# Tuning a minibinder against a HypE family protein

## The starting design

The starting design was a helical minibinder of 72 residues. Its target was a HypE family hydrogenase expression/formation protein from an unclassified Desulfovibrio, possibly a single domain of it.

Target sequence: HSPRPGYAVLVSGAMGDHGLTVMGSREGLSFLTDVASDSAPLNHMIVDILENAGPVHVLRDPTRGGLATTLNEIAEQSQVGIVLEENAIPVHEAVKNGCSFLGLDPLYLANEGKCICIVPEDRAEAALEAMRRSPYGKEAARVGTVTDGRAQVSLQTRIGGRRLLGMLEGAQLPRIC

Starting binder sequence: GPDEDLTDEQLVALFAFAGELLRANPGEELIERILRKAAEFPGSPSARRALEAMAERNPEFRAAYEEFLARQ

Here is the predicted structure of the unmutated complex.
């Protein structure tokens, strides 16, 4: 069934980790390589979510186009808005630094071994707890809320404004990754 | 800016990250971004070594990198 306004948007772990496998050979970054290089066995996590939080309205893998593109697809398909909280979205420091270095938005990076879950507010904590029981879900977080506005995704920035997250990175600007 | 404070070790790590990102997200636009960033470090042996390592592993990047060097 379609998500409704007020529903919680959850992610099972940090965004943008797919690209860290090579960086992990040194000074503790090797641990990120192990996490980022393998598909997490999501089957057990998904079963646990369904058993403990009940039927979820959306369960998606944010692969191509990352979190931002996947949520735009959901918003369009369900004719709802989605507002994300920048401060709530888990992104490892190495990924933040690498994206800042290249002028990229980690919210558009491909992910492996992650899932997006949209549930009623009163199920959000149960779903988060189920995600966190998995070794692959320790960084699970609530990242946003479904709204009754236009079918679009926006980001509440840490400096207090909102910006639109388009279907593809750079959709409002000349082509860039 | 923040890039001016990068150590050689950090710079190598960031271009290594860029290489892994390119593997996971192939595309000419990402190659162009990496090369534009490289142009900001035009005398860095660390940047050069990292870019050469990337070129050894990625033929599309190597072709663009060679063209980039010819224009510098």
């Amino acid at each position: 069934h379609s998500p409704r306004p007020g529903y919680a948007v959850l992610v099972s772990g940090a965004m943008g980790d797919h690209g860290l496998t090579v960086m992990g050979s040194r000074e503790g970054l090797s641990f990120l390589t192990d996490v980022a290089s393998d598909s997490a066995p999501l089957n057990h996590m998904i079963v646990d979510i369904l058993e403990n939080a009940g039927p979820v309205h959306v369960l998606r893998d944010p692969t191509r186009g990352g979190l931002a593109t996947t949520l735009n697809e959901i918003a369009e398909q369900s004719q709802v808005g989605i507002v994300l909280e920048e401060n709530a979205i888990p992104v490892h420091e190495a990924v933040k630094n690498g994206c800042s270095f290249l002028g990229l938005d980690p919210l558009y990076l491909a992910n492996e071994g992650k899932c997006i879950c949209i549930v009623p507010e009163d199920r959000a904590e149960a779903a988060l707890e189920a995600m966190r029981r998995s070794p692959y879900g320790k960084e699970a977080a609530r990242v946003g809320t479904v709204t009754d506005g236009r079918a679009q995704v926006s980001l509440q920035t840490r400096i207090g404004g909102r910006r639109l997250l388009g279907m593809l990175e750079g959709a409002q600007l000349p082509r860039i990754c | 800016g923040p890039d001016e404070d990068l150590t050689d070790e950090q710079l190598v790590a960031l271009f290594a990250f860029a290489g892994e990102l390119l593997r996971a997200n192939p595309g000419e636009e990402l190659i162009e971004r990496i090369l534009r960033k490289a142009a900001e470090f035009p005398g860095s042996p660390s940047a050069r070594r990292a870019l050469e390592a990337m070129a050894e592993r990625n033929p599309e990047f190597r072709a663009a990198y060679e063209e980039f060097l010819a224009r510098q």

Every structure and outcome described here was computed by prediction, and no binding was measured.

The binder's L6, L11, L14, F15, K37 and F41 gathered around F101, on a target helix. Along binder helix 1, F17 lay against target L20, V95 and G98, A18 met L102, L21 met L109, and A24 met H18. The binder also made hydrogen bonds to the target backbone: N25 to A110, R33 to L102 and G103, and K37 to F101.

In each round, a script altered the best design so far.

## Round 1: L30E

The binder's L30, in helix 2, only grazed target L102 and L104. In a word, the prediction for L30E was worse, and by a wide margin. No reliable pose emerged, and the change was dropped. A charge is probably costly beside these leucines, and L30 may also have supported the binder's own core.

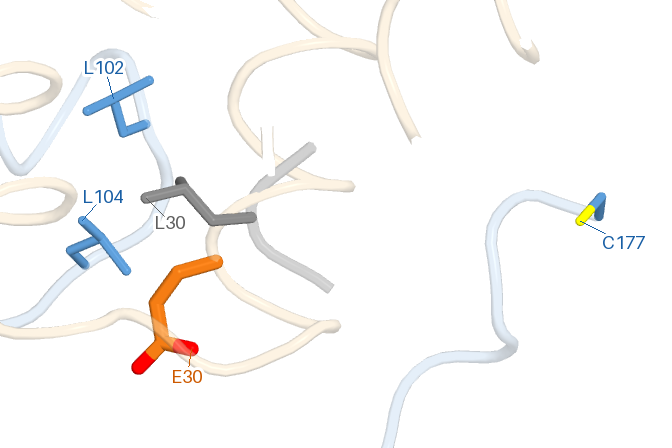
L30E near target L102 and L104, with the old side chain gray, the new one orange and target residues blue. Here and below, any dashes link polar atoms that lie close in one sampled model; only those that persist from model to model count as bonds in the text.

## Round 2: R33V

The binder's R33, in helix 2, hydrogen-bonded to the backbone of target L102 and G103 and rested against G103, L104 and I176. The R33V variant was predicted to engage the target far less strongly than the best design so far, and was discarded. It had no dependable pose. Valine cannot supply those bonds, and its branching may also suit the helix poorly.

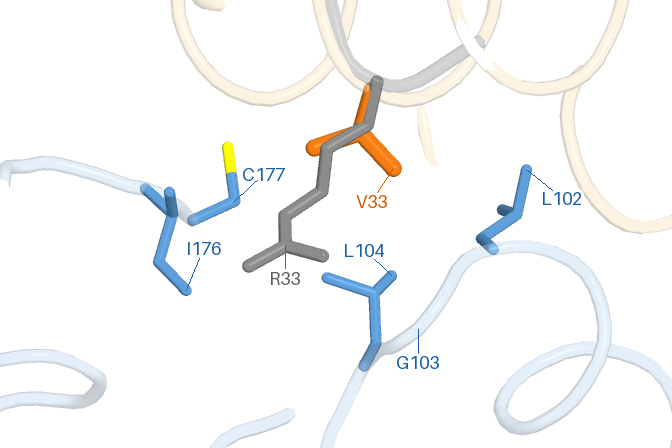
R33V laid onto the earlier pose, beside target L102, G103 and L104.

## Round 3: A18L and R33K

A18, in binder helix 1, touched target L102, while R33 made its backbone bonds. Carrying A18L and R33K, the binder was impaired in predicted binding, and neither change was kept. L18 reached target F101 as well as L102, and K37 gained L102, but L11 left F101. K33 touched L104 without hydrogen bonding, which suggests that positive charge alone cannot replace arginine, although A18L may share the blame.

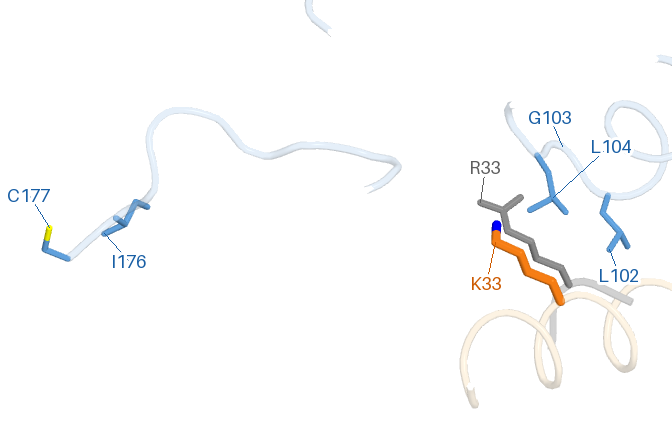
R33K beside target L102, G103 and L104.

## Round 4: L6I and L11N

The binder's L6, in a loop, and L11, in helix 1, both leaned on target F101. The computed verdict on L6I with L11N was much worse, so the pair was rejected. The model could not place the variant with confidence. Polar asparagine plausibly weakened the greasy pocket around the ring, but its effect was not separated from that of L6I.

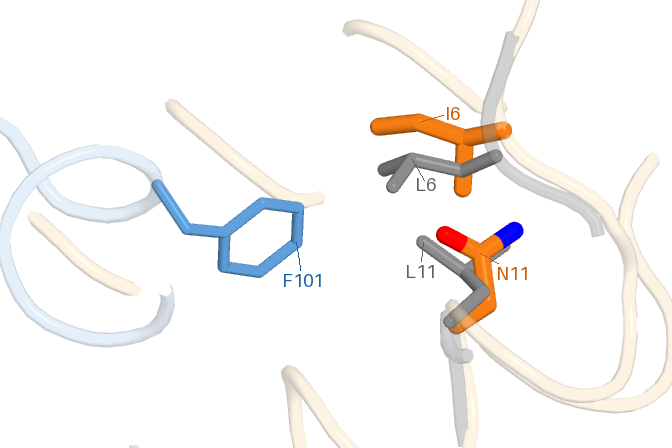
L6I and L11N laid onto the earlier pose, around target F101.

## Round 5: L14W

L14, in binder helix 1, also lay against target F101. The L14W variant was predicted to bind far less strongly than the best design so far, and was set aside. No convincing pose was found. Tryptophan was probably too large for a position so close to the target helix.

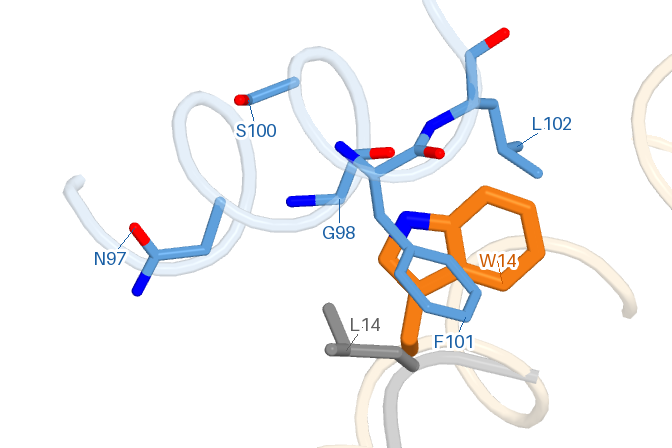
L14W laid onto the earlier pose, near target N97, G98 and F101.

## Round 6: A50V

A50, in binder helix 3, had no consistent contact with the target. With A50V, predicted binding improved, and this became the best design so far. The pose shifted: V50 met target F31, while A53 and R57 reached target L32. The larger nonpolar side chain seems to have helped helix 3 settle on a second hydrophobic patch.

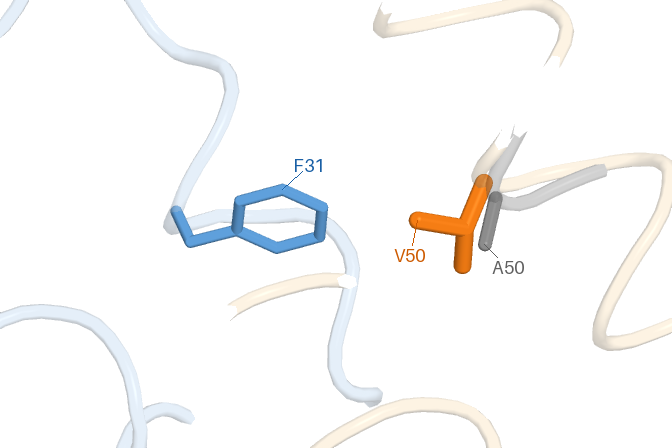
A50V beside target F31, with the old binder laid onto the new pose.

## Round 7: A16H and K37F

A16, in binder helix 1, now touched target F31, and K37, in helix 2, lay along target F101 and bonded to its backbone. A16H with K37F came out far worse in the prediction and was dropped. The pose became uncertain. Histidine may have crowded F31, and phenylalanine could not make the lysine's hydrogen bond; either might have been responsible.

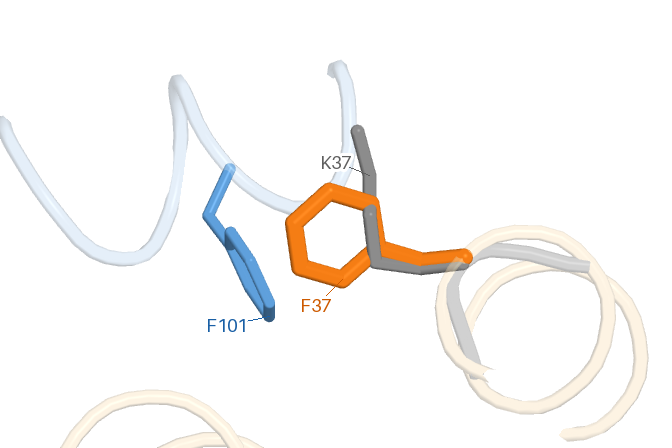
K37F laid onto the earlier pose, beside target F101.

## Round 8: L14Y, F17L and R23I

In binder helix 1, L14 touched target N97 and F101, F17 touched V95 and G98, and R23 had no lasting contact. The variant with L14Y, F17L and R23I was expected to engage the target much less strongly, and was rejected. It gave no trustworthy pose. A bulky ring at position 14 echoed L14W, although the other changes could also have contributed.

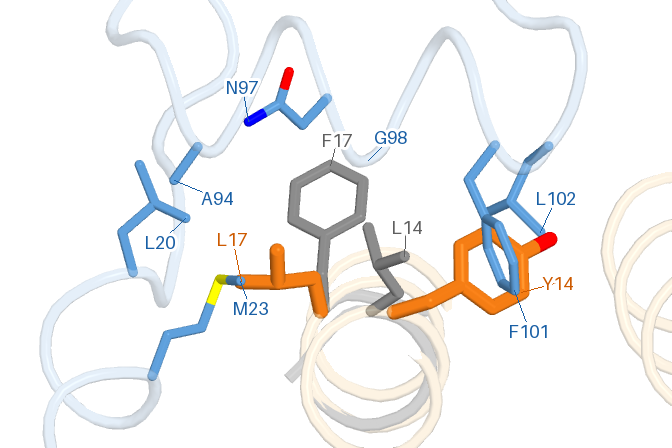
F17L and L14Y laid onto the earlier pose, near target N97, G98 and F101.

## Round 9: L14A, F17Y and M54N

Binder L14 and F17 sat as before, and M54, in helix 3, brushed target L32. Carrying L14A, F17Y and M54N, the binder lost ground in predicted binding, and the changes were discarded. In a shifted pose, A14 kept target F101, and Y17 lay on L20 and G98 but not V95. N54, A53 and R57 were all off L32. Added polarity at two nonpolar patches may explain the decline, but no change was isolated.

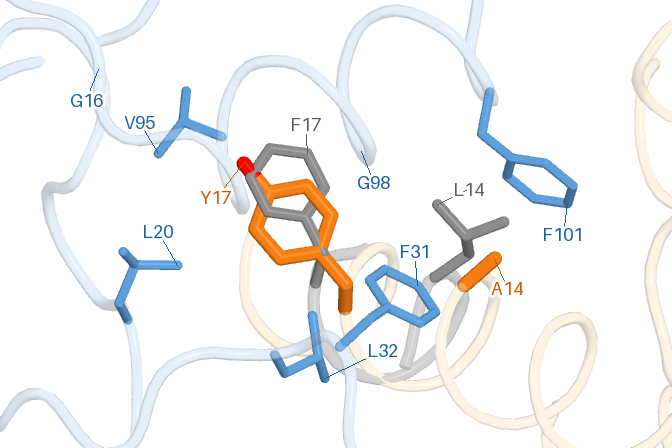
F17Y and L14A near target L20, V95, G98 and F101.

## Round 10: E20A, A24I and N25Q

In binder helix 1, E20 touched target V22 and A24 touched H18; in the following loop, N25 bonded to the backbone of target A110. Taken together, E20A, A24I and N25Q were predicted to be better, and all were carried forward.

A20 lightly touched target L20, F31 and L32, and I24 reached E112 as well as H18. Q25 kept the bond to A110 and also nestled against it. Removing a charge from nonpolar surroundings and filling space near the target loops may both have helped. Meanwhile, V50 lost F31 and A53 lost L32, so those contacts were apparently dispensable.

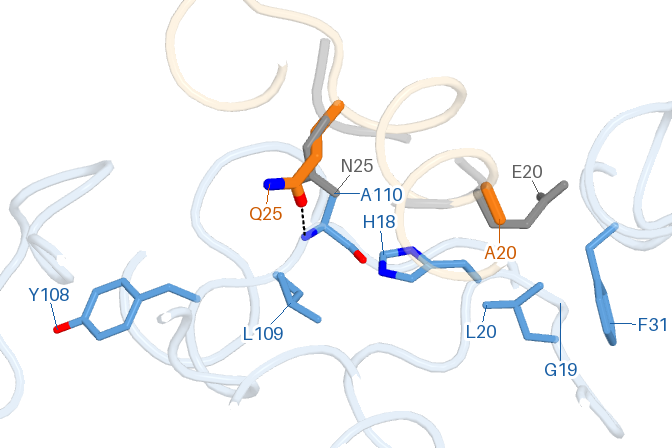
E20A and N25Q near target L20, F31 and A110.

## Round 11: L14N and M54I

The binder's L14 rested on target N97 and F101, and M54 on target L32. The variant with L14N and M54I was predicted to engage the target more strongly, and became the best design so far. N14 retained only F101, I54 had no regular target contact, and F17 gained target C99. The contacts do not clearly explain the gain, though a compact residue at 14 may have let F17 seat more closely.

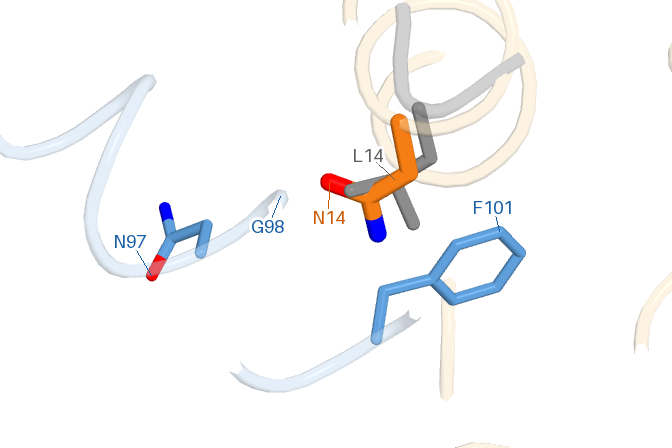
L14N near target N97, G98 and F101.

## Round 12: F17W

The binder's F17 now covered target V95, G98, C99 and L102. Carrying F17W, the binder was essentially unchanged in predicted binding, so phenylalanine stayed. W17 exchanged L102 for L109, and binder I34 took over from A18 in touching L102. Glycine has no side chain, so the surface at G98 probably had room for either flat ring.

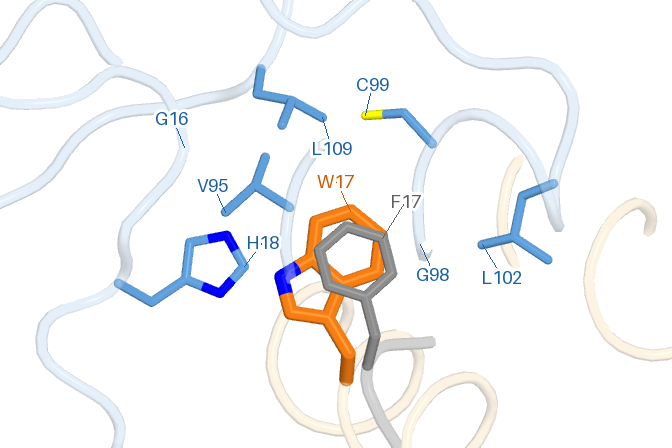
F17W among target V95, G98, C99, L102 and L109.

## Round 13: A13M, F15Q and A20L

In binder helix 1, A13 made no steady target contact, F15 lay against target F101, and A20 sat against target L20 and F31. The predicted result of A13M, F15Q and A20L was far worse, and none was kept. No pose could be assigned confidently. Losing an aromatic partner for F101 and overfilling position 20 are both plausible causes.

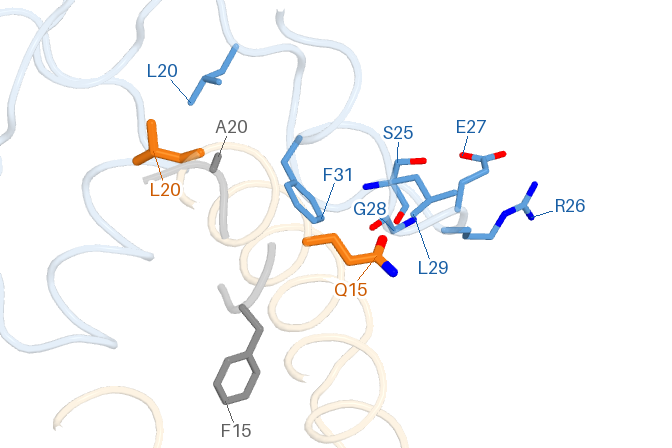
A20L and F15Q laid onto the earlier pose, near target L20, G28 and F31.

## Round 14: R57K

R57, in binder helix 3, touched target L32. The R57K variant was predicted to bind about as strongly as the best design so far, and was not adopted. K57 had no stable target contact, and binder A20 lost target L20. These contacts apparently contributed little.

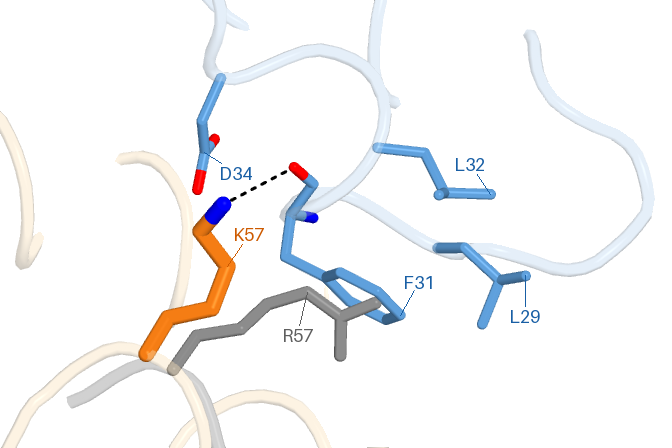
R57K near target F31 and L32.

## Round 15: V12T, G19R and L21P

In binder helix 1, V12 skimmed target S25 and G28, G19 had no consistent contact, and L21 rested on target L109. With V12T, G19R and L21P, predicted binding was severely impaired, and the set was dropped. No reliable pose remained. Proline is a natural suspect because it disrupts helices, but arginine at 19 could also have crowded the interface.

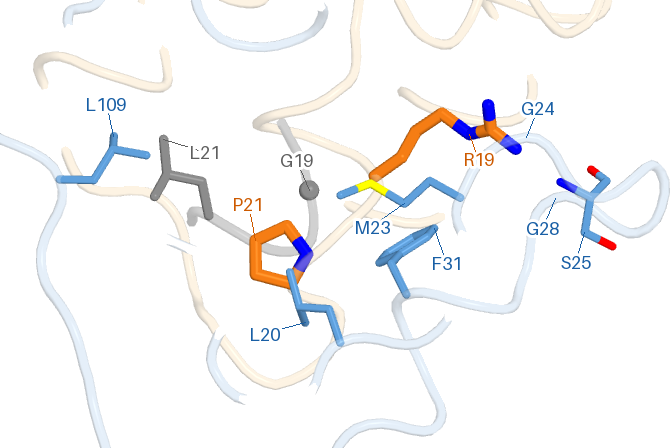
L21P and G19R laid onto the earlier pose, near target G24, S25 and L109.

## Round 16: F17L

The binder's F17, still on target V95, G98, C99 and L102, was changed to leucine alone. In a word, F17L was predicted to be worse, and it was rejected. L17 touched target L20, V95 and G98 but missed C99 and L102, and binder A20 lost target L20. Set beside F17W, this suggests that the patch needs a broad ring as well as hydrophobicity.

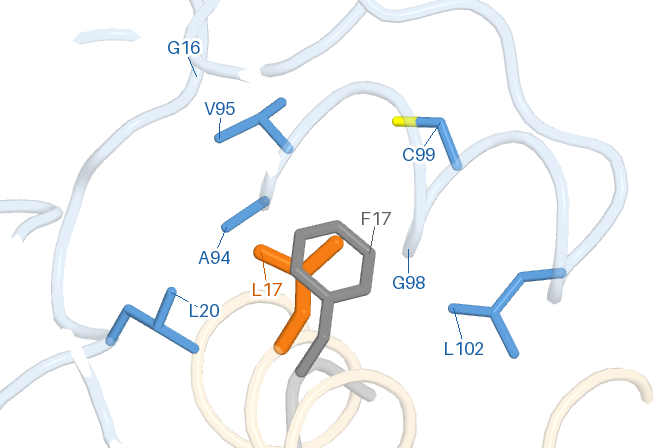
F17L among target L20, V95, G98, C99 and L102.

## Round 17: L30V and R33D

In binder helix 2, L30 grazed target L102 and L104, while R33 bonded to the backbone of L102 and G103 and touched L104. The variant with L30V and R33D was predicted to engage the target less strongly, and was discarded. The pose shifted, V30 lost contact, D33 merely brushed the two leucines, and Q25 gained target L109. Aspartate cannot donate hydrogen bonds to backbone carbonyls, a likely cost. The contacts do not explain why this setback was milder than R33V.

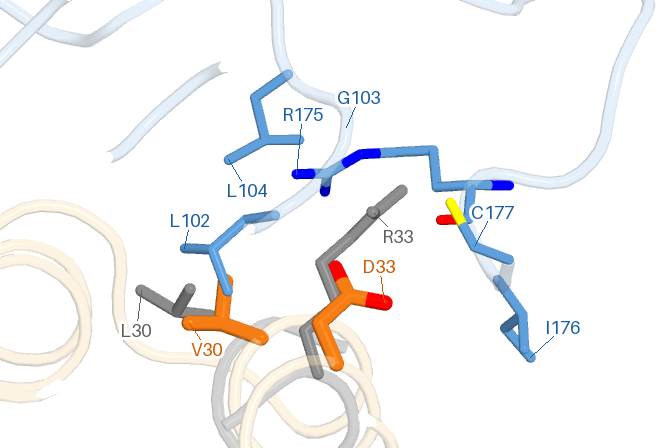
R33D and L30V near target L102, G103 and L104.

## The best design

The overall best came from round 11 and carried L14N, E20A, A24I, N25Q, A50V and M54I. It was predicted to bind far better than the starting design, with a confidently modelled interface.

Final binder sequence: GPDEDLTDEQLVANFAFAGALLRIQPGEELIERILRKAAEFPGSPSARRVLEAIAERNPEFRAAYEEFLARQ

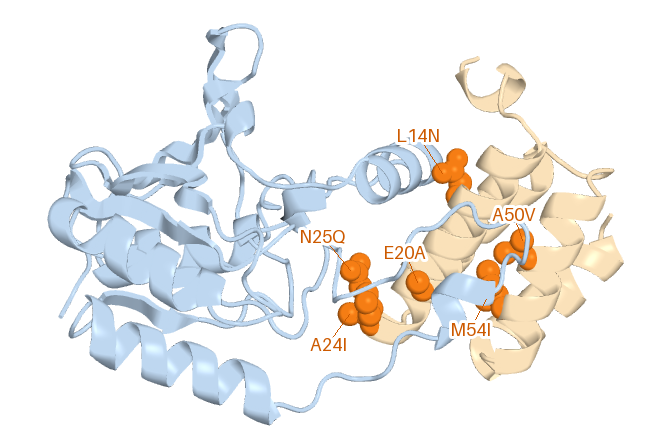
The whole final complex, with the target pale blue, the binder pale orange and side chains that differ from the start as orange spheres.

## What this target wants from a binder

The predictions favored enclosing target F101 with the binder's L6, L11, F15, K37 and F41. Position 14 beside them accepted a compact asparagine, while variants with large rings there fared very badly. Position 17 did best with phenylalanine or tryptophan over target V95, G98 and C99.

Arginine was favored at binder position 33, where it bonded to the backbone of target L102 and G103; every variant replacing it lost those bonds and declined. Toward the target's other loops, the favored arrangement placed L21 on L109, I24 on H18 and E112, and Q25 at the backbone of A110. Alanines at binder positions 16, 18 and 20 fitted against target F31, L102 and L20, although these preferences came from combined changes. In helix 3, valine at 50 helped, but contacts with target F31 and L32 were changeable.

The predictions argued against a negative charge at binder position 30, tryptophan at 14 and leucine at 17. With less certainty, they also disfavored polar residues at 11 and 15, bulk at the interface alanines, and proline within helix 1.